# Side-chain substitutions in a nanobody against a Peptostreptococcaceae sigma factor

The surface covered by this nanobody was a mostly helical face of a Peptostreptococcaceae sigma factor. It combined aliphatic and aromatic side chains with several acidic ones, next to a short basic loop.

Target sequence, possibly a single domain of the protein: MQDTLIIKYIKKRKQEGIEMLIDKYSGLIASIVRNNLGKLTNYEEECVSDVFLAIWDNIEYFEKDKNTFKNWICVIAQYKAINYKKKYLEILIHLK

Starting nanobody: EVQLVESGGGLVQAGGSLRLSCVASGINSGLKFMAWYRQPPGNERDWVATIYGGRTRYADSVKGRFTVSRDNAKNTLYLQMNSLEPEDTATYYCWDIMRRIWGQGTLVTVSS

Structure prediction before any mutation:
């Protein structure tokens, strides 16, 4: 029920939608990002923000018949965190 | 402590332009994920634009007329509004999405 309302409000670009999303899912998103970034802790906030932007931009592509909203969010968070790790691994290897 | 203050609103004739500013105080990390909303008299707040990094998104009703930009050195978000129409009359708010902080708003009145 609450996920349906979150999705509806984000599709309508209502601020309540993103506020409810943050309230319900920011902890899960942060946990996924942190677990994937490991020692790259300085990039956690940027990555979490990029996850929320991705949800905002792509909400029209969520299909409730094919996935739960929670699982869809988790996939986005993992994808973003892995890409951040790849991007900034070059910083660590740059010392070569 | 963290505050957003909008300015630059006023009375303008249809077809005119205004530039709104949103200055953030009490933060040092810059403006990252920000939005502009507007509230027409007697109506709900409507989304206008979103900015994150170098990416911007606009409501269809303002696309091509409004431009969001950011000056991180000044912790300032801008909304350049061109070709204004009476339907653009509203109180305009900036919003720090992740901090969930709204400014107090700046009134834009567009007369015909």
């Amino acid at each position: 029920m609450q996920d349906t309302l979150i999705i509806k409000y984000i599709k309508k670009r209502k601020q309540e939608g993103i506020e409810m999303l943050i309230d319900k899912y920011s902890g899960l998103i942060a946990s996924i990002v942190r677990n994937n970034l490991g020692k790259l802790t300085n990039y956690e906030e940027e990555c979490v923000s990029d996850v929320f932007l991705a949800i905002w931009d792509n909400i029209e592509y969520f299909e409730k018949d094919k996935n739960t909203f929670k699982n869809w969010i988790c996939v986005i968070a993992q994808y973003k965190a892995i890409n951040y790790k790849k991007k900034y691994l070059e910083i660590l290897i740059h010392l070569k | 402590e963290v505050q957003l203050v909008e300015s630059g609103g006023g009375l303008v004739q249809a077809g005119g332009s205004l530039r709104l500013s949103c200055v953030a105080s009490g933060i040092n990390s810059g403006l990252k994920f920000m939005a502009w909303y507007r509230q027409p008299p007697g109506n709900e707040r409507d989304w206008v634009a979103t900015i994150y990094g170098g990416r911007t998104r606009y409501a269809d009703s303002v696309k091509g007329r409004f431009t969001v930009s950011r000056d991180n050195a000044k912790n300032t978000l801008y909304l350049q509004m061109n070709s204004l129409e009476p339907e653009d009359t509203a109180t305009y708010y900036c919003w720090d999405i992740m901090r969930r902080i709204w400014g107090q708003g700046t009134l834009v009145t567009v007369s015909s």

Residues are numbered sequentially along each chain, not by an antibody scheme. All structures were modeled, so every binding effect here is a prediction and not a measurement. Each mutant was built on the working design, meaning the best one up to that point, and compared with it.

## R100S

In CDR3, binder R100 lay against target E19 and I22 and formed a salt bridge with D23. The bottom line on R100S was poorer predicted binding, and the starting design stayed. The mutant could not be placed reliably on the target, so loss of arginine's reach and charge was only a plausible cause.

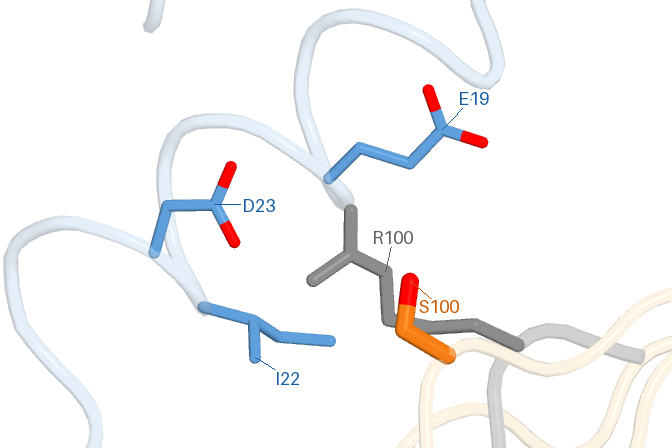
Binder R100S near target E19, I22 and D23, with the old side chain gray, the new one orange and target residues blue. Dashes in these pictures mark polar contacts in a single prediction; the description keeps to bonds found in a majority of the models.

## R55I and R57P

In CDR2, binder R55 sat near the like charge of target K80, while binder R57 paired with target D57. What R55I and R57P produced was weaker predicted binding, and neither was kept. No dependable pose emerged. Proline may have cost the salt bridge or strained the backbone, but the two effects could not be separated.

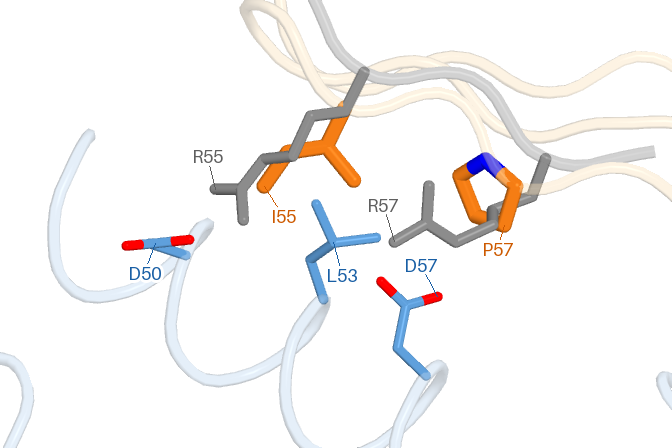
Binder R55I and R57P with target D50, L53 and D57.

## T50L and R55K

Binder T50, in CDR2, only grazed target W56, and binder R55 still lay near target K80. When it came to T50L with R55K, modeled binding got much better, and both entered the working design.

Binder L50 packed against target W56, while binder K55 formed a salt bridge with target D50 and touched L53. The backbone of binder R45 also gained a hydrogen bond to target K14, although two CDR3 packing contacts went. Better nonpolar coverage and the new charge pair could both have helped.

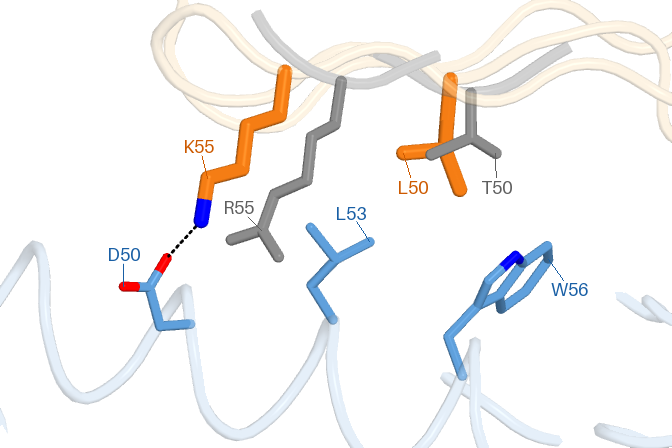
Binder T50L and R55K with target D50, L53 and W56.

## L50I and R100P

Binder L50 rested on target W56, and binder R100 touched target E19 and paired with D23. The verdict on L50I with R100P was far poorer predicted binding, and both were dropped. Isoleucine still met target W56 and proline still met E19, but the D23 salt bridge vanished, as did one between binder D46 and target K14. Lost charge pairing was a likely cause, though isoleucine's different branching may also have mattered.

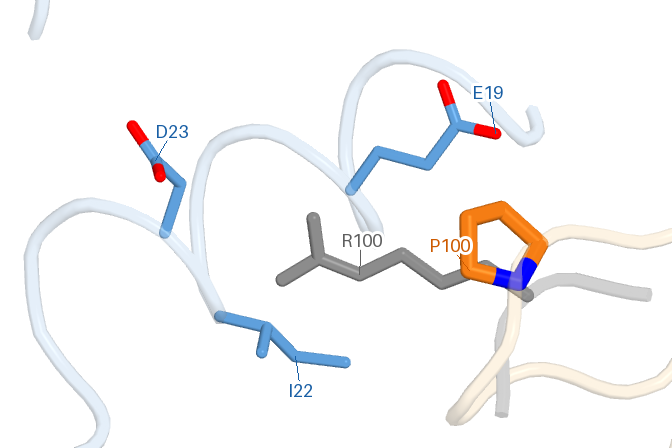
Binder R100P with target E19, I22 and D23.

## G53R

Binder G53, in CDR2, had no consistent contact with the target. G53R produced tighter computed binding and was carried forward. The arginine lay along target E46 and formed a salt bridge with it, while binder F33 and M98 picked up packing on target L53 and F52, respectively. A side chain here probably engaged an acidic patch that glycine could not reach.

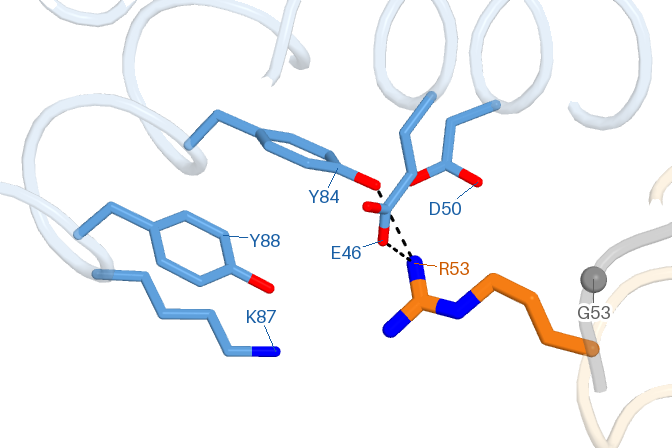
Binder G53R with target E46, D50, Y84, K87 and Y88.

## F33L

In CDR1, binder F33 pressed against target S49 and L53. With F33L, predicted binding got better, and leucine joined the working design. It only brushed target S49 and F52, and binder Y37 lost a hydrogen bond to the backbone of target Q15. These contacts did not explain the gain.

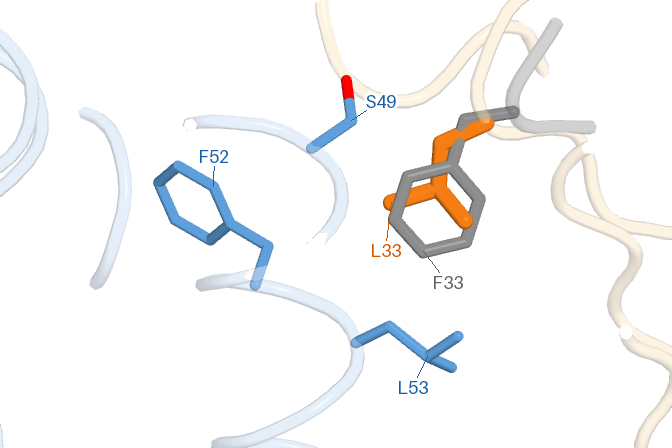
Binder F33L with target S49, F52 and L53.

## K55M and W95V

Binder K55 paired with target D50 and touched L53, while binder W95, in CDR3, covered target Q15, I18 and E19. The bottom line on K55M with W95V was much poorer modeled binding, so neither was retained. Methionine kept the contact with target L53 but not the salt bridge, and valine made no steady contact. Either loss could have hurt, despite new packing between binder R100 and target E19.

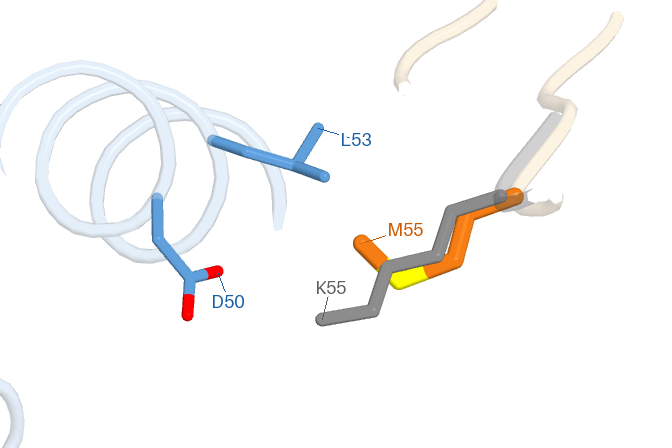
Binder K55M with target D50 and L53.

## I97L and R100M

Binder I97, in CDR3, lightly touched target I18 and I22, and binder R100 met target I22 and paired with D23. What I97L and R100M produced was weaker predicted binding, leaving the working design unchanged. Leucine packed against target I18 and methionine against E19 and I22, while binder R53 lost its packing on target E46. The added nonpolar contact apparently did not make up for the missing salt bridge to target D23.

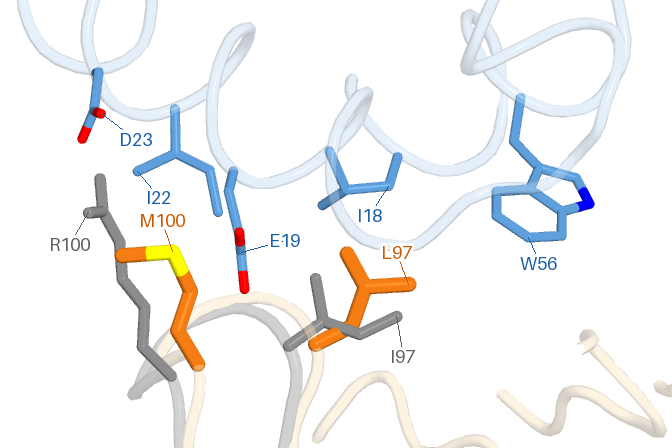
Binder I97L and R100M with target I18, E19, I22, D23 and W56.

## L50T

L50T restored the original threonine where binder L50 lay against target W56. When it came to this reversal, computed binding got much worse, and leucine stayed. Threonine only skimmed target L53 and W56, probably being too short and polar to cover them. This single substitution suggested that T50L had contributed to the earlier gain alongside R55K.

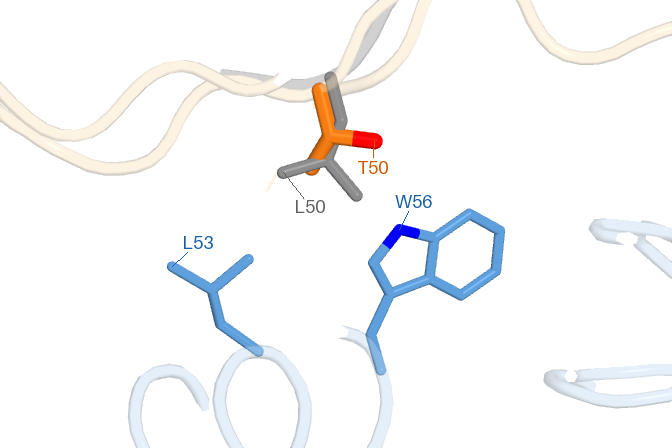
Binder L50T with target L53 and W56.

## W95S

The indole of binder W95 spanned target Q15, I18 and E19. The result for W95S was poorer predicted binding, and it was set aside. Serine held no steady contact, and new packing by binder L50 and R100 seemingly could not replace the broad ring. The larger loss with K55M and W95V hinted that the lysine mattered too, although valine and serine are not equivalent.

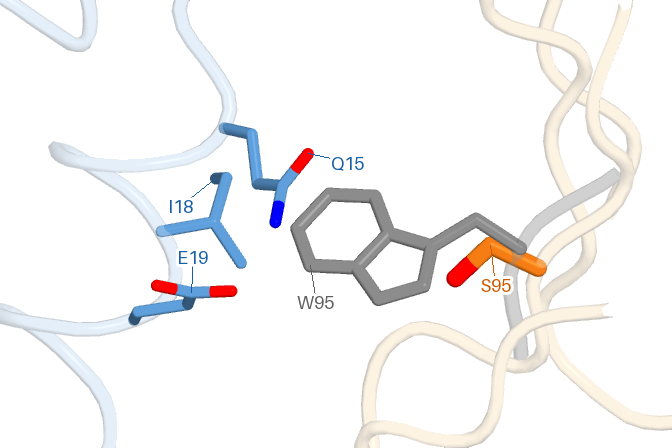
Binder W95S with target Q15, I18 and E19.

## R100F

Binder R100 leaned on target I22 and formed its salt bridge with D23. R100F produced far weaker modeled binding and was not kept. The ring packed against target E19, I22 and D23 but offered no positive charge. Covering carboxylates with a nonpolar group probably cost them hydration without supplying a partner.

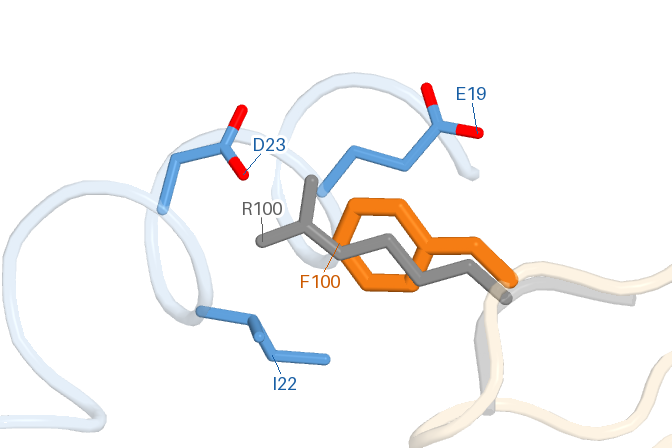
Binder R100F with target E19, I22 and D23.

## R53S and R57S

Binder R53 and R57 formed salt bridges with target E46 and D57, respectively. With R53S and R57S together, predicted binding got much worse, and both arginines stayed. Binder S53 had no stable contact, while binder S57 made a hydrogen bond to target D57. Several other contacts shifted, including loss of the bond from binder R45 to target K14. Removing positive charge from an acidic face was the likely cause, with each substitution's share unresolved.

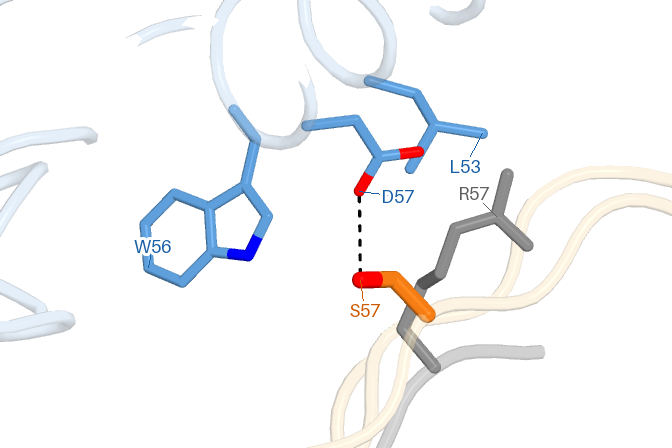
Binder R57S with target L53, W56 and D57.

## L50N

L50N put a polar side chain of similar size where binder L50 met target W56. The bottom line was far poorer computed binding, and the mutant was discarded. Asparagine hydrogen-bonded to target W56, and binder R53 gained contacts with target D50 and Y84, but binder K55 lost its hold on target D50 and L53. A polar bond appeared to be a poor replacement for leucine's packing.

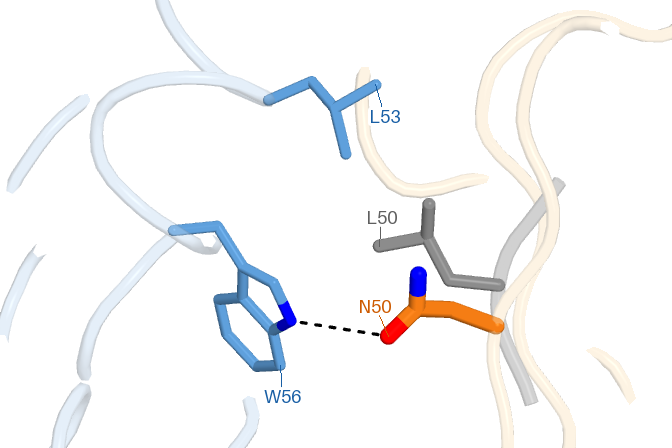
Binder L50N with target L53 and W56.

## L33M and R100D

Binder L33 just reached target S49 and F52, while binder R100 contacted target I22 and paired with D23. What L33M and R100D produced was much weaker predicted binding, and neither went forward. Methionine packed against target S49 and L53. Aspartate lost the salt bridge and placed a negative charge against target E19. Repulsion was a plausible cause, though methionine's own effect remained unknown.

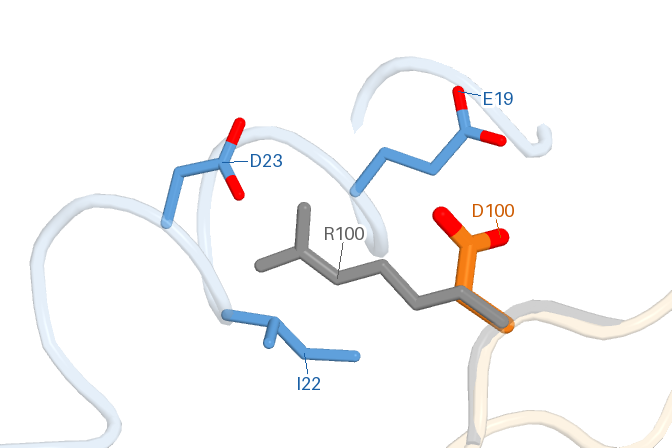
Binder R100D with target E19, I22 and D23.

## R53H

Binder R53 lay along target E46 and paired with its charge. When it came to R53H, modeled binding stayed about where it was, and the working design kept arginine. Histidine made only slight contact with target E46, which suggested that this salt bridge was dispensable and did not fully explain the gain over glycine.

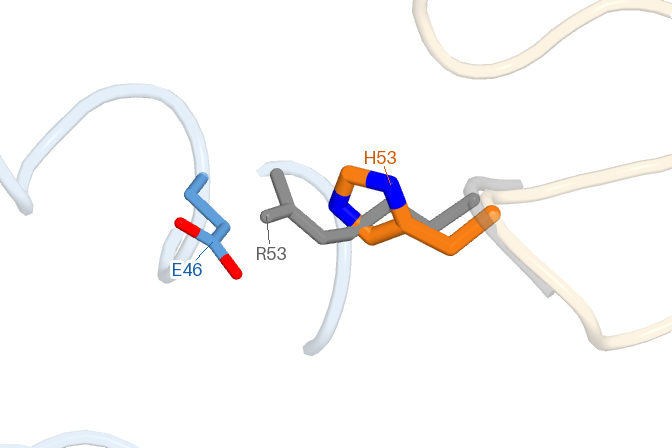
Binder R53H with target E46.

## L50T and R53S

Binder L50 covered target W56, and binder R53 paired with target E46. The verdict on L50T with R53S was far poorer predicted binding, so both were rejected. Threonine scarcely reached target L53 and W56, serine had no lasting contact, and binder K32 lost its salt bridge with target E45. Because L50T alone had caused a large loss, this said little about R53S.

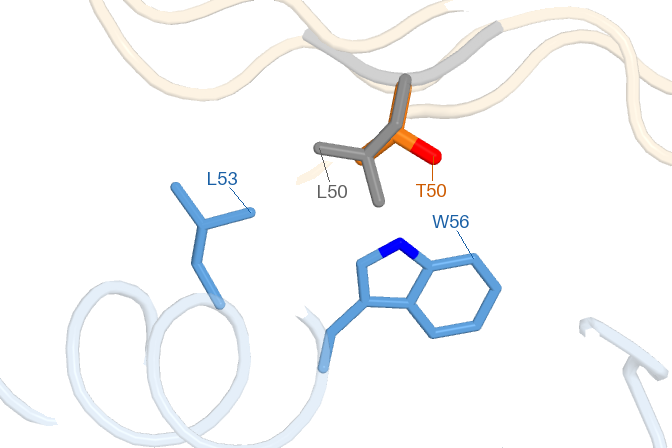
Binder L50T with target L53 and W56.

## R57S

Binder R57 formed a salt bridge with target D57. On its own, R57S produced much weaker computed binding, and arginine was retained. Serine hydrogen-bonded to target D57. Some contacts appeared elsewhere, but binder R45 and D46 lost their links to target K14, and binder Y52 lost its bond to the backbone of target E46. The long, charged side chain may have helped seat the whole nanobody.

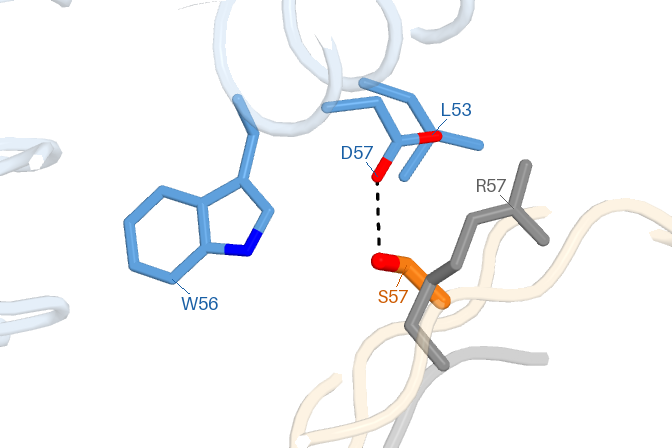
Binder R57S with target L53, W56 and D57.

## Y52S

In CDR2, binder Y52 hydrogen-bonded to the backbone of target E46 and lay across E46, S49, D50 and L53. With Y52S, predicted binding stayed roughly level, and tyrosine remained. Serine hydrogen-bonded to target D50 and touched L53, while salt bridges from binder K32 and D46 were lost. The new bond may have offset the losses, and a large ring did not seem essential.

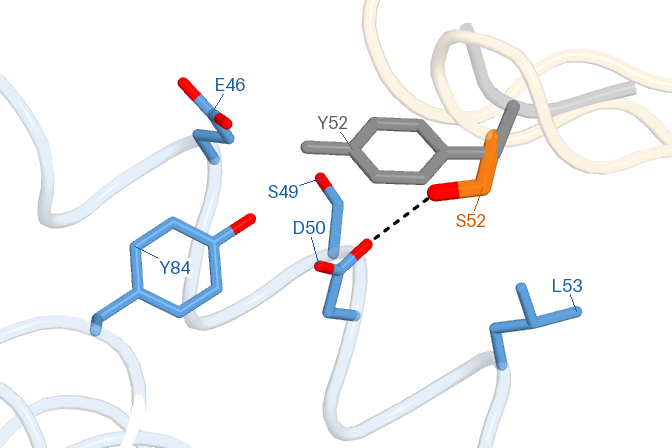
Binder Y52S with target E46, S49, D50, L53 and Y84.

## K32L and Y52H

Binder K32, in CDR1, paired with target E45, and binder Y52 covered the target helix from E46 to L53. The bottom line on K32L with Y52H was improved predicted binding, and both were adopted. Leucine packed against target E45. Histidine kept the backbone hydrogen bond to target E46 and the packing on E46, S49 and D50, but no longer covered L53. A snugger fit was possible, but neither substitution could be credited alone.

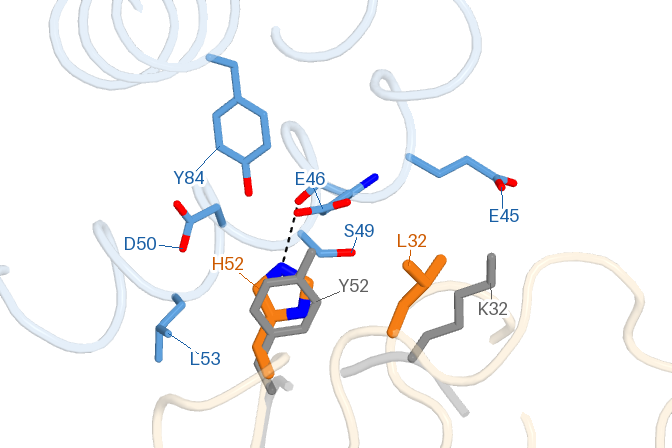
Binder K32L and Y52H with target E45, E46, S49, D50, L53 and Y84.

## K32L, F33L, T50L, Y52H, G53R and R55K together

The best design overall carried these six substitutions. It was predicted to bind far better than the starting nanobody, with a confidently modeled interface.

Final sequence: EVQLVESGGGLVQAGGSLRLSCVASGINSGLLLMAWYRQPPGNERDWVALIHRGKTRYADSVKGRFTVSRDNAKNTLYLQMNSLEPEDTATYYCWDIMRRIWGQGTLVTVSS

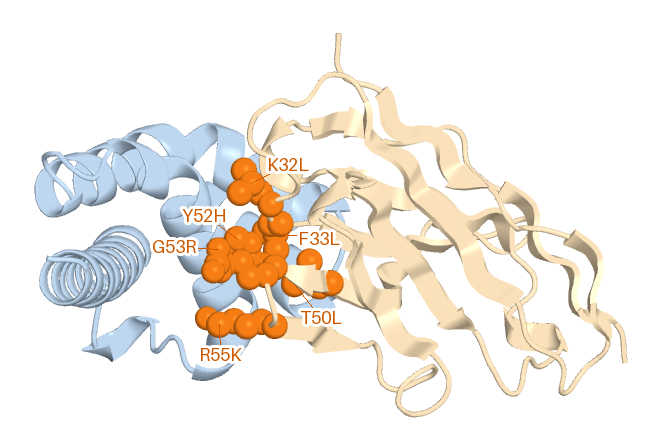
The whole final complex, with the target pale blue, the binder pale orange and side chains that differ from the start as orange spheres.

## What this target wants from a binder

The predictions most clearly favored leucine at binder position 50 against target W56 and L53, arginine at binder position 57 opposite target D57, and arginine at binder position 100 opposite target D23. They also favored the broad ring of binder W95 over target Q15, I18 and E19. Binder K55 opposite target D50 looked useful but was never tested alone.

Other binder positions allowed more choice. Position 53 accepted arginine or histidine, position 52 accommodated several hydrogen-bonding side chains, and position 33 did better with leucine than phenylalanine. Leucine at 32 was supported only in combination with histidine at 52. Binder framework residues Y37, E44, R45, W47 and W102 contacted target R13 through Q15, with W47 also reaching target W56, but their importance went untested.

The predictions argued against small or polar residues at binder position 50, against shrinking binder W95, and against giving up the arginines at 57 and 100. Around target D23 and D57, they favored a long, positively charged partner over extra nonpolar packing or a neutral hydrogen bond.